Biochemist: The target is a MYND-type domain-containing protein from Aureoumbra lagunensis, with this sequence: MQDDADAQCNLGYCYYNGHGVEQSYETALEFYRRAADKTSMYRDSFIECYIAGCGIDAANDIKLYRVLDRKARGGCRHAREYLREKASTNAQAAYRFSRYLRSQGDALAQEYFDRARNMGLDNLRNFPICASCGNVGLDVSLCGRCRRKYFCGPACIQKAWQVHRHECSRS

The binder is a nanobody, which starts as: DVQLVESGGGLVQPGGSLRLSCAASESIGSIQIMAWYRQGPGEQRELVAVITIRGFTNYADSVKGRFTISRDNAKNMVYLLMSNLRPEDTAVYYCNRAGMDPWGQGTQVTVSS

Co-folded model of the target and the binder:
């Protein structure tokens, strides 16, 4: 139970530091992963080991969350859970988690995107906004005709068409 | 062996705050994981909070949002700031290196009106 998770974590520590063994981030990472599999209390120990092996400065939010998004897409539930948890307080984490959720077809993606926007992530002001419903979204597309307005899909285009058709011109 | 001395426990009212301290006998600057555990009457010792060398933190669901673990590697200290305390937080609190022997004596926290 917890004793087994603690033992896995201590083995990770030994390989992470070369304490009594030849140092290996790769081996440490596997033991930390096993500890994290047994309890979420050791999730961040695993994440820290992974980041260290990648040579990433933990203070670089952009690079950090981009790499963890990629890890989560590769099937790592610990990276996914770390992103989800950080998304409540960090705009880059919220943005990256929204992209992860979109990649999984998860309807909550828009909620996390809006959260990142509301936290003031600067580059999101350039993200497309559905001209019909106002969603700022991962699922909006440019009008194929004018390439100036975005819509969530056919339903939103249809709702907006009475107005949009008067301004829609080929570009 | 690493000697760990916990302090800062006491009697507080529900909703109160306490700051627990853990003094280590040797440098903790290279210790990847420091943790706080607690053990209530008749219960098994449980992991409460974990902090990594880079300051990444994890908390048990029962204390998340109320407790904050921190470490000061220069002073060889680990802290647990406990806020909005509840009667169920009553326990002996232990600082440890991820469950390694030996354990310190712990510090008693009692939340009672």
């Amino acid at each position: 139970m917890q004793d087994d998770a603690d033992a896995q974590c201590n083995l990770g520590y030994c390989y992470y530091n070369g304490h009594g063994v030849e140092q290996s981030y790769e081996t440490a990472l596997e033991f930390y992963r096993r500890a994290a599999d047994k309890t979420s209390m050791y999730r961040d120990s695993f994440i820290e080991c992974y980041i260290a092996g990648c040579g990433i400065d933990a203070a670089n939010d952009i690079k950090l969350y981009r790499v963890l998004d990629r890890k989560a897409r590769g099937g790592c539930r610990h990276a996914r859970e770390y992103l989800r948890e950080k998304a409540s307080t960090n705009a880059q984490a919220a943005y990256r988690f929204s992209r992860y959720l979109r990649s999984q077809g998860d309807a909550l993606a828009q909620e996390y995107f809006d959260r990142a926007r509301n936290m003031g992530l600067d580059n999101l002001r350039n993200f497309p906004i559905c001209a019909s419903c106002g969603n700022v979204g991962l699922d909006v597309s440019l009008c194929g005709r004018c390439r100036r307005k975005y819509f969530c899909g056919p339903a939103c285009i249809q709702k907006a068409w009475q107005v949009h058709r008067h301004e829609c011109s080929r570009s | 062996d690493v000697q760990l001395v916990e302090s800062g426990g006491g009697l507080v009212q529900p909703g109160g705050s306490l700051r627990l301290s853990c003094a280590a006998s040797e440098s903790i600057g290279s210790i990847q994981i420091m943790a706080w555990y607690r053990q209530g009457p008749g219960e098994q010792r449980e992991l409460v909070a974990v902090i990594t060398i880079r300051g990444f933190t994890n908390y048990a669901d029962s204390v998340k949002g109320r407790f904050t673990i921190s470490r000061d590697n220069a002073k060889n200290m680990v802290y647990l700031l406990m806020s909005n305390l509840r009667p169920e937080d009553t326990a002996v609190y232990y600082c440890n290196r991820a469950g390694m022997d030996p354990w310190g004596q712990g510090t008693q926290v009692t939340v009672s009106s």

Where do they meet?

Structural biologist: On a mostly helical face of the target. Numbering runs sequentially along each chain, not by an antibody scheme. The binder's CDR2 lies against the target's Met41 to Ala52, CDR1 reaches Cys9, Tyr13 and Tyr16, and CDR3 meets Asn10. The framework also touches the target's Gln2, Asp6, Met41 and Tyr42. Every structure here is computed, and every outcome comes from comparing modelled interfaces rather than from measurement.

Biochemist: Each step modifies the reference, the best design so far. What does S30G/I53V/N58K do to the starting design?

Structural biologist: Predicted binding is greatly reduced, and no reliable pose emerges. The binder's Ser30 and Ile53 only graze the target, whereas its Asn58 rests on the target's Met41 and hydrogen-bonds to both the side chain and backbone of Asp44. Lysine could complement that acid but may be too long for the close fit. With three substitutions, the cause stays open.

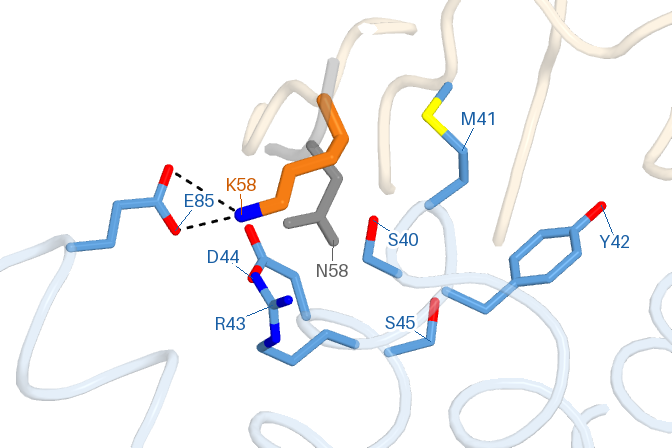
N58K near the target's Met41 and Asp44, with the old side chain gray, the new one orange and target residues blue. In every panel, a dashed line is a polar contact in that particular model; some don't hold up in repeat predictions, and the text doesn't count them.

Biochemist: And R97T/A98Y, in CDR3?

Structural biologist: It sharply reduces predicted binding, leaving the placement uncertain. The binder's Arg97 brushes the target's Asn10 and Tyr13, and the backbone of its Ala98 hydrogen-bonds to Asn10. Tyrosine might crowd the neighbouring helix, though removing the arginine could matter too.

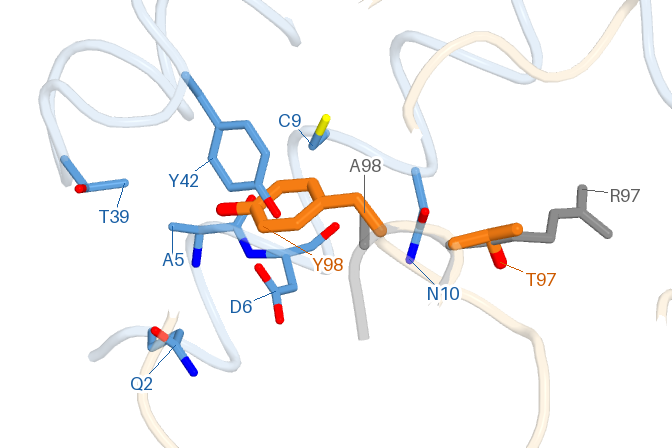
R97T/A98Y laid onto the reference pose, near the target's Asp6, Asn10 and Tyr42.

Biochemist: What about N58S alone?

Structural biologist: Predicted binding is again much reduced, with no dependable pose. This isolates the binder's Asn58. Serine can hydrogen-bond, but it is shorter and lacks the amide, so it probably cannot engage both parts of the target's Asp44 while touching Met41.

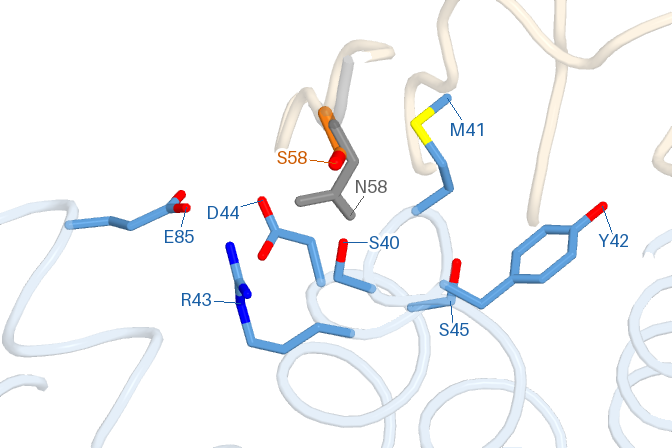
N58S beside the target's Met41 and Asp44.

Biochemist: How does S30D/R54Q/Y59G fare?

Structural biologist: There is a large reduction in predicted binding, and the pose is unresolved. The binder's Arg54 lies against the target's Glu48 and Ala52 and hydrogen-bonds to the backbone of Ile56. Its Ser30 and Tyr59 have little contact. Glutamine gives up reach and charge, while glycine could loosen the binder's strand, and these effects cannot be separated.

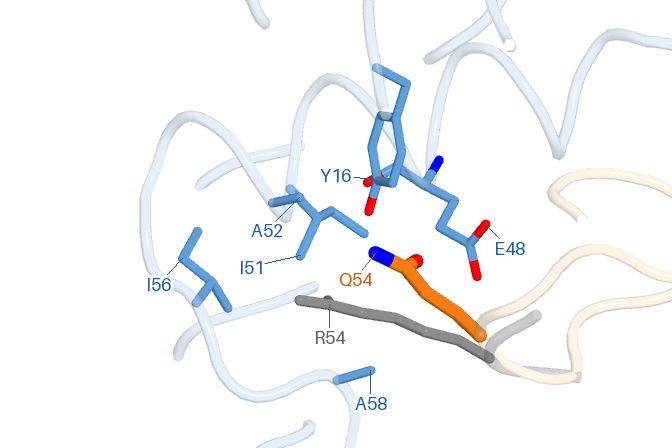
R54Q laid onto the reference pose, near the target's Glu48, Ala52 and Ile56.

Biochemist: What happens with T57Y?

Structural biologist: Predicted binding is strongly reduced. The binder's Thr57 hardly reaches the target's Asp44, and Tyr57 gains a hydrogen bond to it through its own backbone. However, the binder's Asn58 loses its bond to the Asp44 backbone, and its Val50 leaves the target's Tyr42. The new bond seems to come at the expense of the surrounding fit.

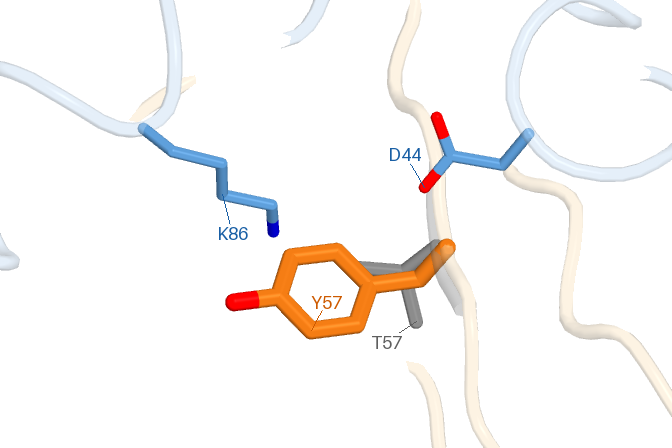
T57Y with the target's Asp44 and Lys86.

Biochemist: And Q32M/R54Y?

Structural biologist: The pair greatly reduces predicted binding and yields no trustworthy pose. The binder's Gln32 sits against the target's Tyr13 and Tyr16 and hydrogen-bonds to Glu48, a bond methionine is poorly equipped to make. Tyrosine also removes the charge of the binder's Arg54 beside that glutamate. Either could contribute.

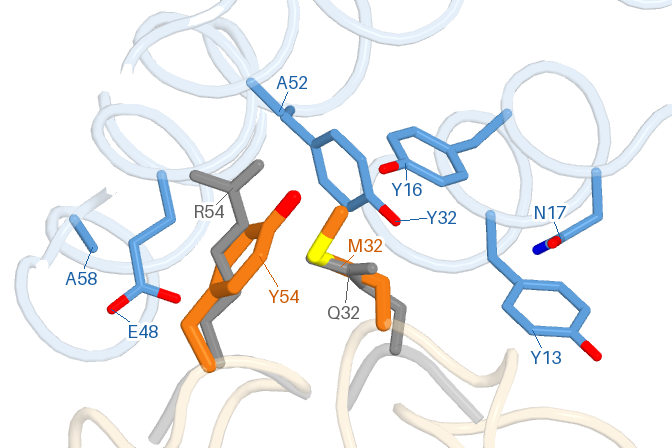
Q32M/R54Y near the target's Tyr13, Tyr16, Glu48 and Ala52.

Biochemist: What comes of Q32F/N58G/A98F?

Structural biologist: Predicted binding is far reduced, with no settled arrangement. The binder loses the hydrogen-bonding amides of Gln32 and Asn58 and gains a bulky ring by the target's Asn10. Given N58S, the glycine is a plausible cause, though it is not isolated.

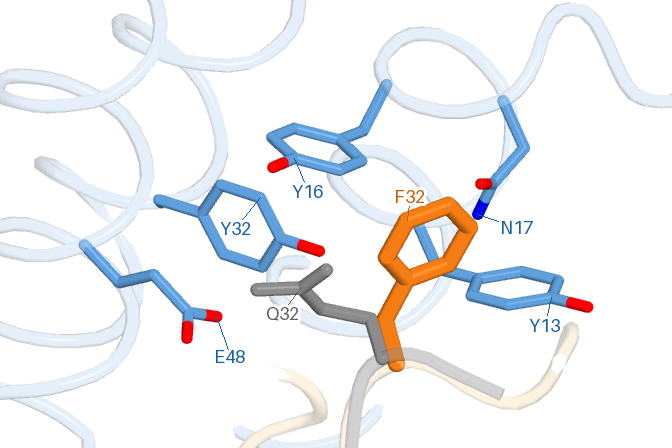
Q32F laid onto the reference pose, near the target's Tyr13, Tyr16 and Glu48.

Biochemist: What does A98P do?

Structural biologist: Predicted binding is improved, and this becomes the reference. The backbone bond from the binder's Ala98 to the target's Asn10 gives way to proline nestling against Asp6 and Tyr42. The binder's Arg97 now hydrogen-bonds to Asn10, its Ile33 reaches the target's Tyr32, and its Tyr37 leans on Asp6. Meanwhile its Gln32 and Met100 lose contact with the target's Tyr13 and Asn10, respectively. The compact ring probably fills space while stiffening CDR3.

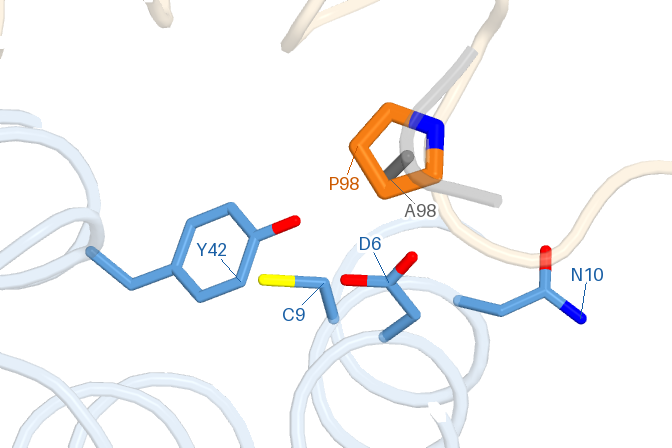
A98P among the target's Asp6, Cys9, Asn10 and Tyr42.

Biochemist: With proline carried forward, what about R54W?

Structural biologist: That reduces predicted binding. In this reference, the binder's Arg54 forms a salt bridge with the target's Glu48. Tryptophan keeps the backbone hydrogen bond to Glu48 and reaches the target's Ile51 and Ala58, but loses the salt bridge and the Ala52 contact. The binder's Phe56 also comes off Ile51, so the new packing may partly just replace a neighbour's.

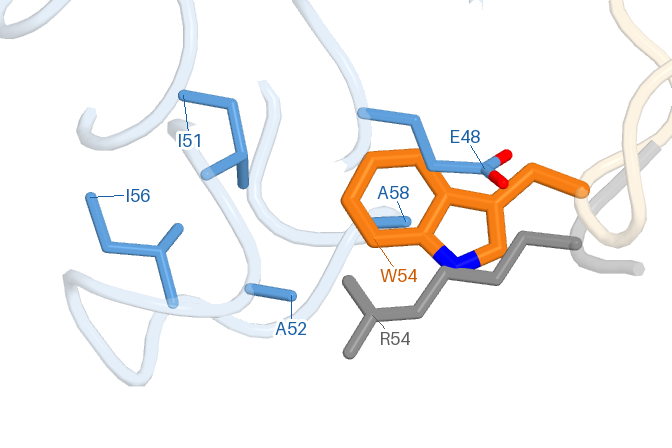
R54W beside the target's Glu48, Ile51, Ala52 and Ala58.

Biochemist: And R54Y by itself?

Structural biologist: Predicted binding is reduced by a wide margin. Tyrosine still touches the target's Glu48, but the salt bridge, backbone hydrogen bond and Ala52 contact all disappear, and the binder's Phe56 leaves the target's Ala58. It seems to surrender arginine's interactions without tryptophan's compensating coverage.

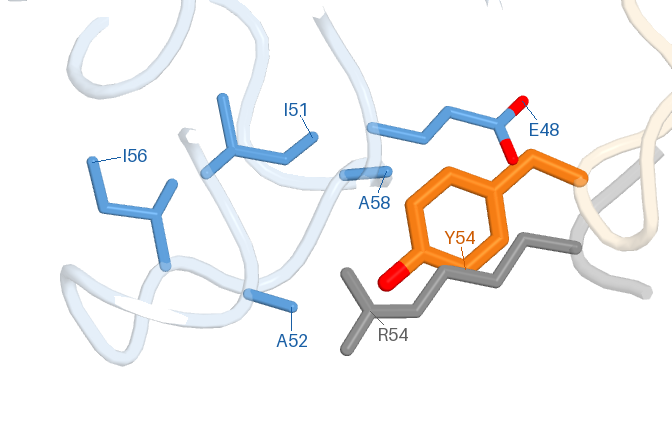
R54Y beside the target's Glu48, Ile51 and Ala52.

Biochemist: How about N58D?

Structural biologist: Predicted binding is reduced. Aspartate keeps the contact with the target's Met41, but loses both hydrogen bonds to Asp44 and puts a negative charge beside it. The binder's Ile33 also separates from the target's Cys9, and its Phe56 from Ile51 and Ala58. Since the shape barely changes, the site apparently needs the neutral amide's hydrogen-bond donor.

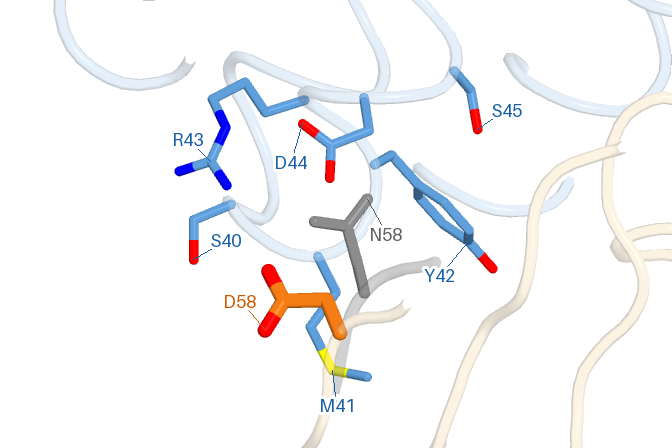
N58D next to the target's Met41 and Asp44.

Biochemist: What is the effect of P98F?

Structural biologist: A steep reduction in predicted binding, with no convincing pose. The binder's Pro98 fits against the target's Asp6 and Tyr42. Phenylalanine is probably too large for a space that accepts alanine or proline, and it removes proline's backbone restraint.

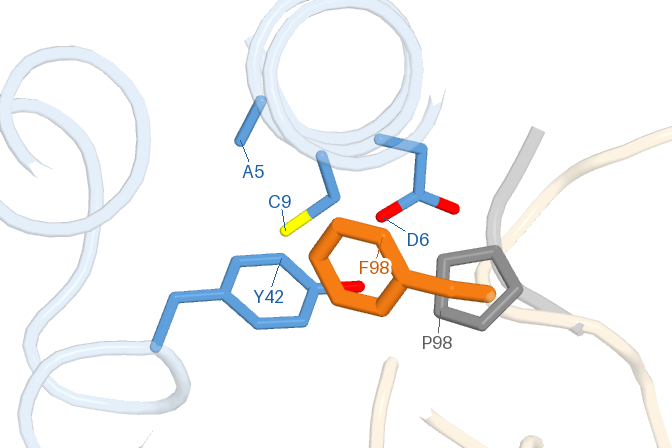
P98F laid onto the reference pose, near the target's Asp6, Cys9 and Tyr42.

Biochemist: And F56W/Y59I, in CDR2?

Structural biologist: These improve predicted binding, and both enter the reference. Like Phe56, the binder's Trp56 lies on the target's Asp44 and Tyr82, but it exchanges Ile51 and Ala58 for Ile47 and Glu48. The binder's Ile59 only skims the target's Met41, as tyrosine does, while its Ala60 now settles against that methionine. The broader ring may cover the helix better, but neither substitution is tested alone.

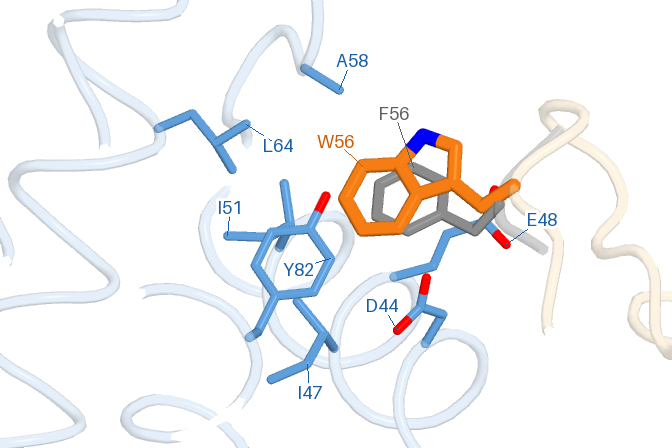
F56W among the target's Asp44, Ile47, Glu48 and Tyr82.

Biochemist: What does G99K bring?

Structural biologist: Greatly reduced predicted binding. The binder's Gly99 scarcely meets the target's Asp6 and Asn10, whereas lysine presses against both and Ala7. The binder's Gln32 also regains the target's Tyr13, and its Leu47 makes a backbone hydrogen bond to Gln2. These gains don't explain the result. Perhaps the loop needs glycine's conformational freedom.

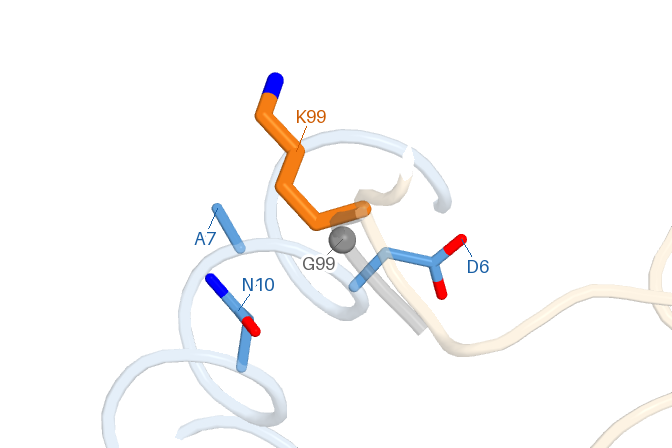
G99K beside the target's Asp6, Ala7 and Asn10.

Biochemist: How does I33V/R54W/M100Q compare?

Structural biologist: Predicted binding is improved, so all three are carried forward. The binder's Val33 keeps the target's Cys9 and Tyr42 but releases Tyr32 and Ser45. Its Trp54 retains arginine's contacts with the target's Glu48 and adds Ile51, Ala52 and Ala58. Neither Met100 nor Gln100 in the binder makes steady contact. Backbone hydrogen bonds appear from the binder's Leu47 to the target's Gln2, and from its Ile53 to Glu48.

R54W alone reduces predicted binding in an earlier reference, so context matters. Here Arg54 has no salt bridge to lose, and the binder's Trp56 leaves the target's Ile51 and Ala58 free. That may let the two rings complement each other, although the other substitutions could be responsible.

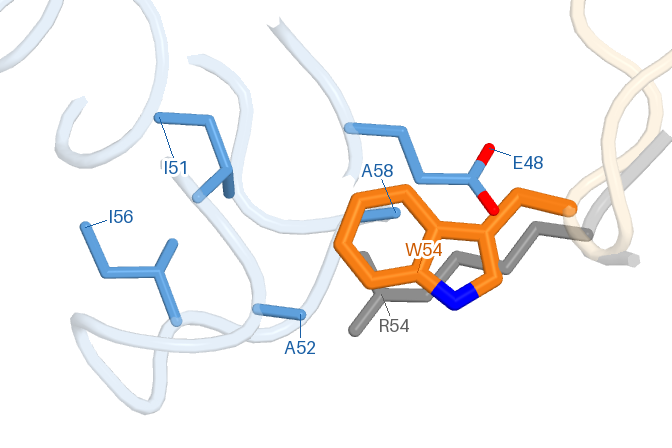
R54W against the target's Glu48, Ile51, Ala52 and Ala58.

Biochemist: What about W54F/P98R?

Structural biologist: Predicted binding is heavily reduced, and the binder cannot be placed reliably. Phenylalanine offers less surface than tryptophan to the target's Ile51, Ala52 and Ala58. Arginine puts a long, charged chain where the binder's Pro98 fits against the target's Asp6, Cys9 and Tyr42. Either may disrupt the fit.

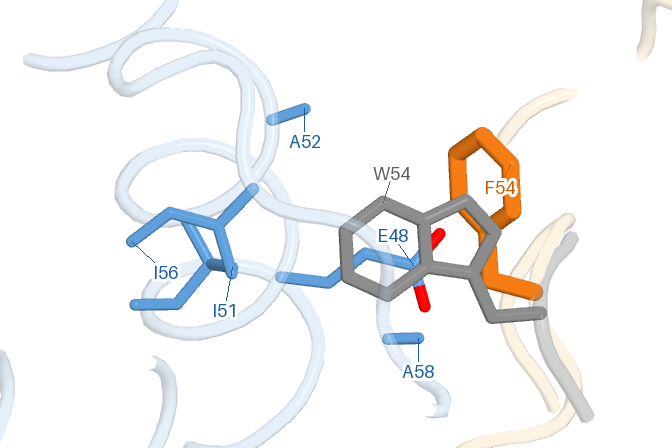
W54F laid onto the reference pose, near the target's Glu48, Ile51, Ala52 and Ala58.

Biochemist: And N58H/R97M/P98V?

Structural biologist: The reduction in predicted binding is large, and the pose is doubtful. Histidine replaces the amide bonded to the target's Asp44. Methionine cannot reproduce the hydrogen bond from the binder's Arg97 to the target's Asn10, and valine lacks proline's rigidity. Their individual costs are unknown.

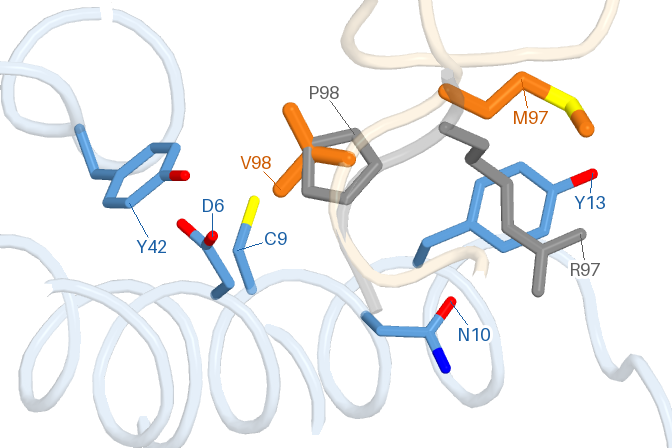
R97M/P98V near the target's Asp6, Cys9, Asn10, Tyr13 and Tyr42.

Biochemist: What does S30A/T52R/W56G do?

Structural biologist: It severely reduces predicted binding, again without a credible pose. The binder's Ser30 is peripheral, but its Thr52 sits against the target's Ser45 and hydrogen-bonds to Glu48, where arginine may not fit. Glycine removes the whole ring covering the target's Asp44, Ile47, Glu48, Leu64 and Tyr82. Both are plausible causes.

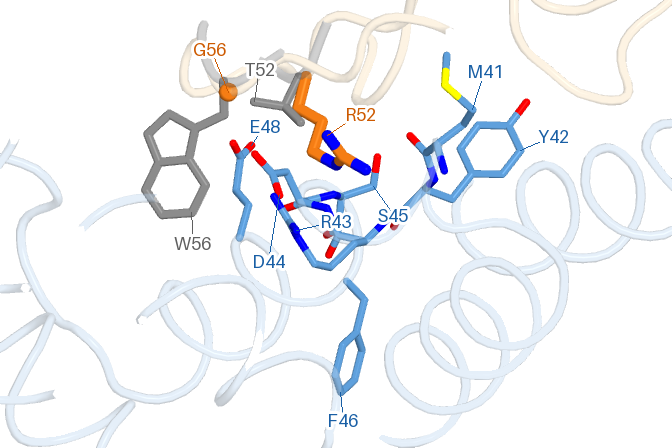
T52R/W56G laid onto the reference pose, near the target's Asp44, Ser45 and Glu48.

Biochemist: Which design is best overall?

Structural biologist: The one carrying I33V/R54W/F56W/Y59I/A98P/M100Q. Its predicted binding is greatly improved over the start, and its interface is confidently modelled. Its sequence is: DVQLVESGGGLVQPGGSLRLSCAASESIGSIQVMAWYRQGPGEQRELVAVITIWGWTNIADSVKGRFTISRDNAKNMVYLLMSNLRPEDTAVYYCNRPGQDPWGQGTQVTVSS

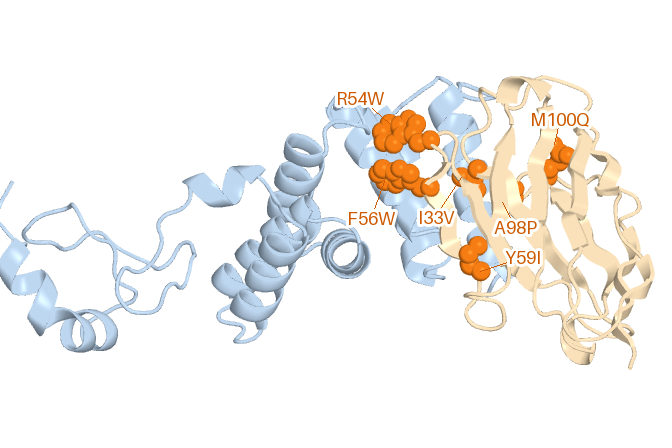
The final complex, with the target pale blue, the binder pale orange and side chains that differ from the start as orange spheres.

Biochemist: So what does this target want from a binder?

Structural biologist: The predictions favor small polar side chains and broad rings in CDR2. The binder's Asn58 supplies a neutral amide for the target's Asp44, and its Thr52 a hydroxyl for Glu48. Its Trp54 and Trp56 cover the patch around the target's Ile47, Ile51, Ala52 and Tyr82, although both are favored only in combination with other substitutions.

In CDR3, they favor compact Pro98 against the target's Asp6, Cys9 and Tyr42, with the binder's Arg97 bonding to Asn10 and Gly99 retained. The binder's nonpolar Val33, Leu47 and Val50 gather around the target's Tyr42, while its Tyr37 and Gln32 hydrogen-bond to the target's Asp6 and Asn17, respectively.

They disfavor shortening binder position 58 or making it acidic, tyrosine at 54 or 57, phenylalanine at 98 and lysine at 99. An added contact appears to help only when the surrounding fit survives.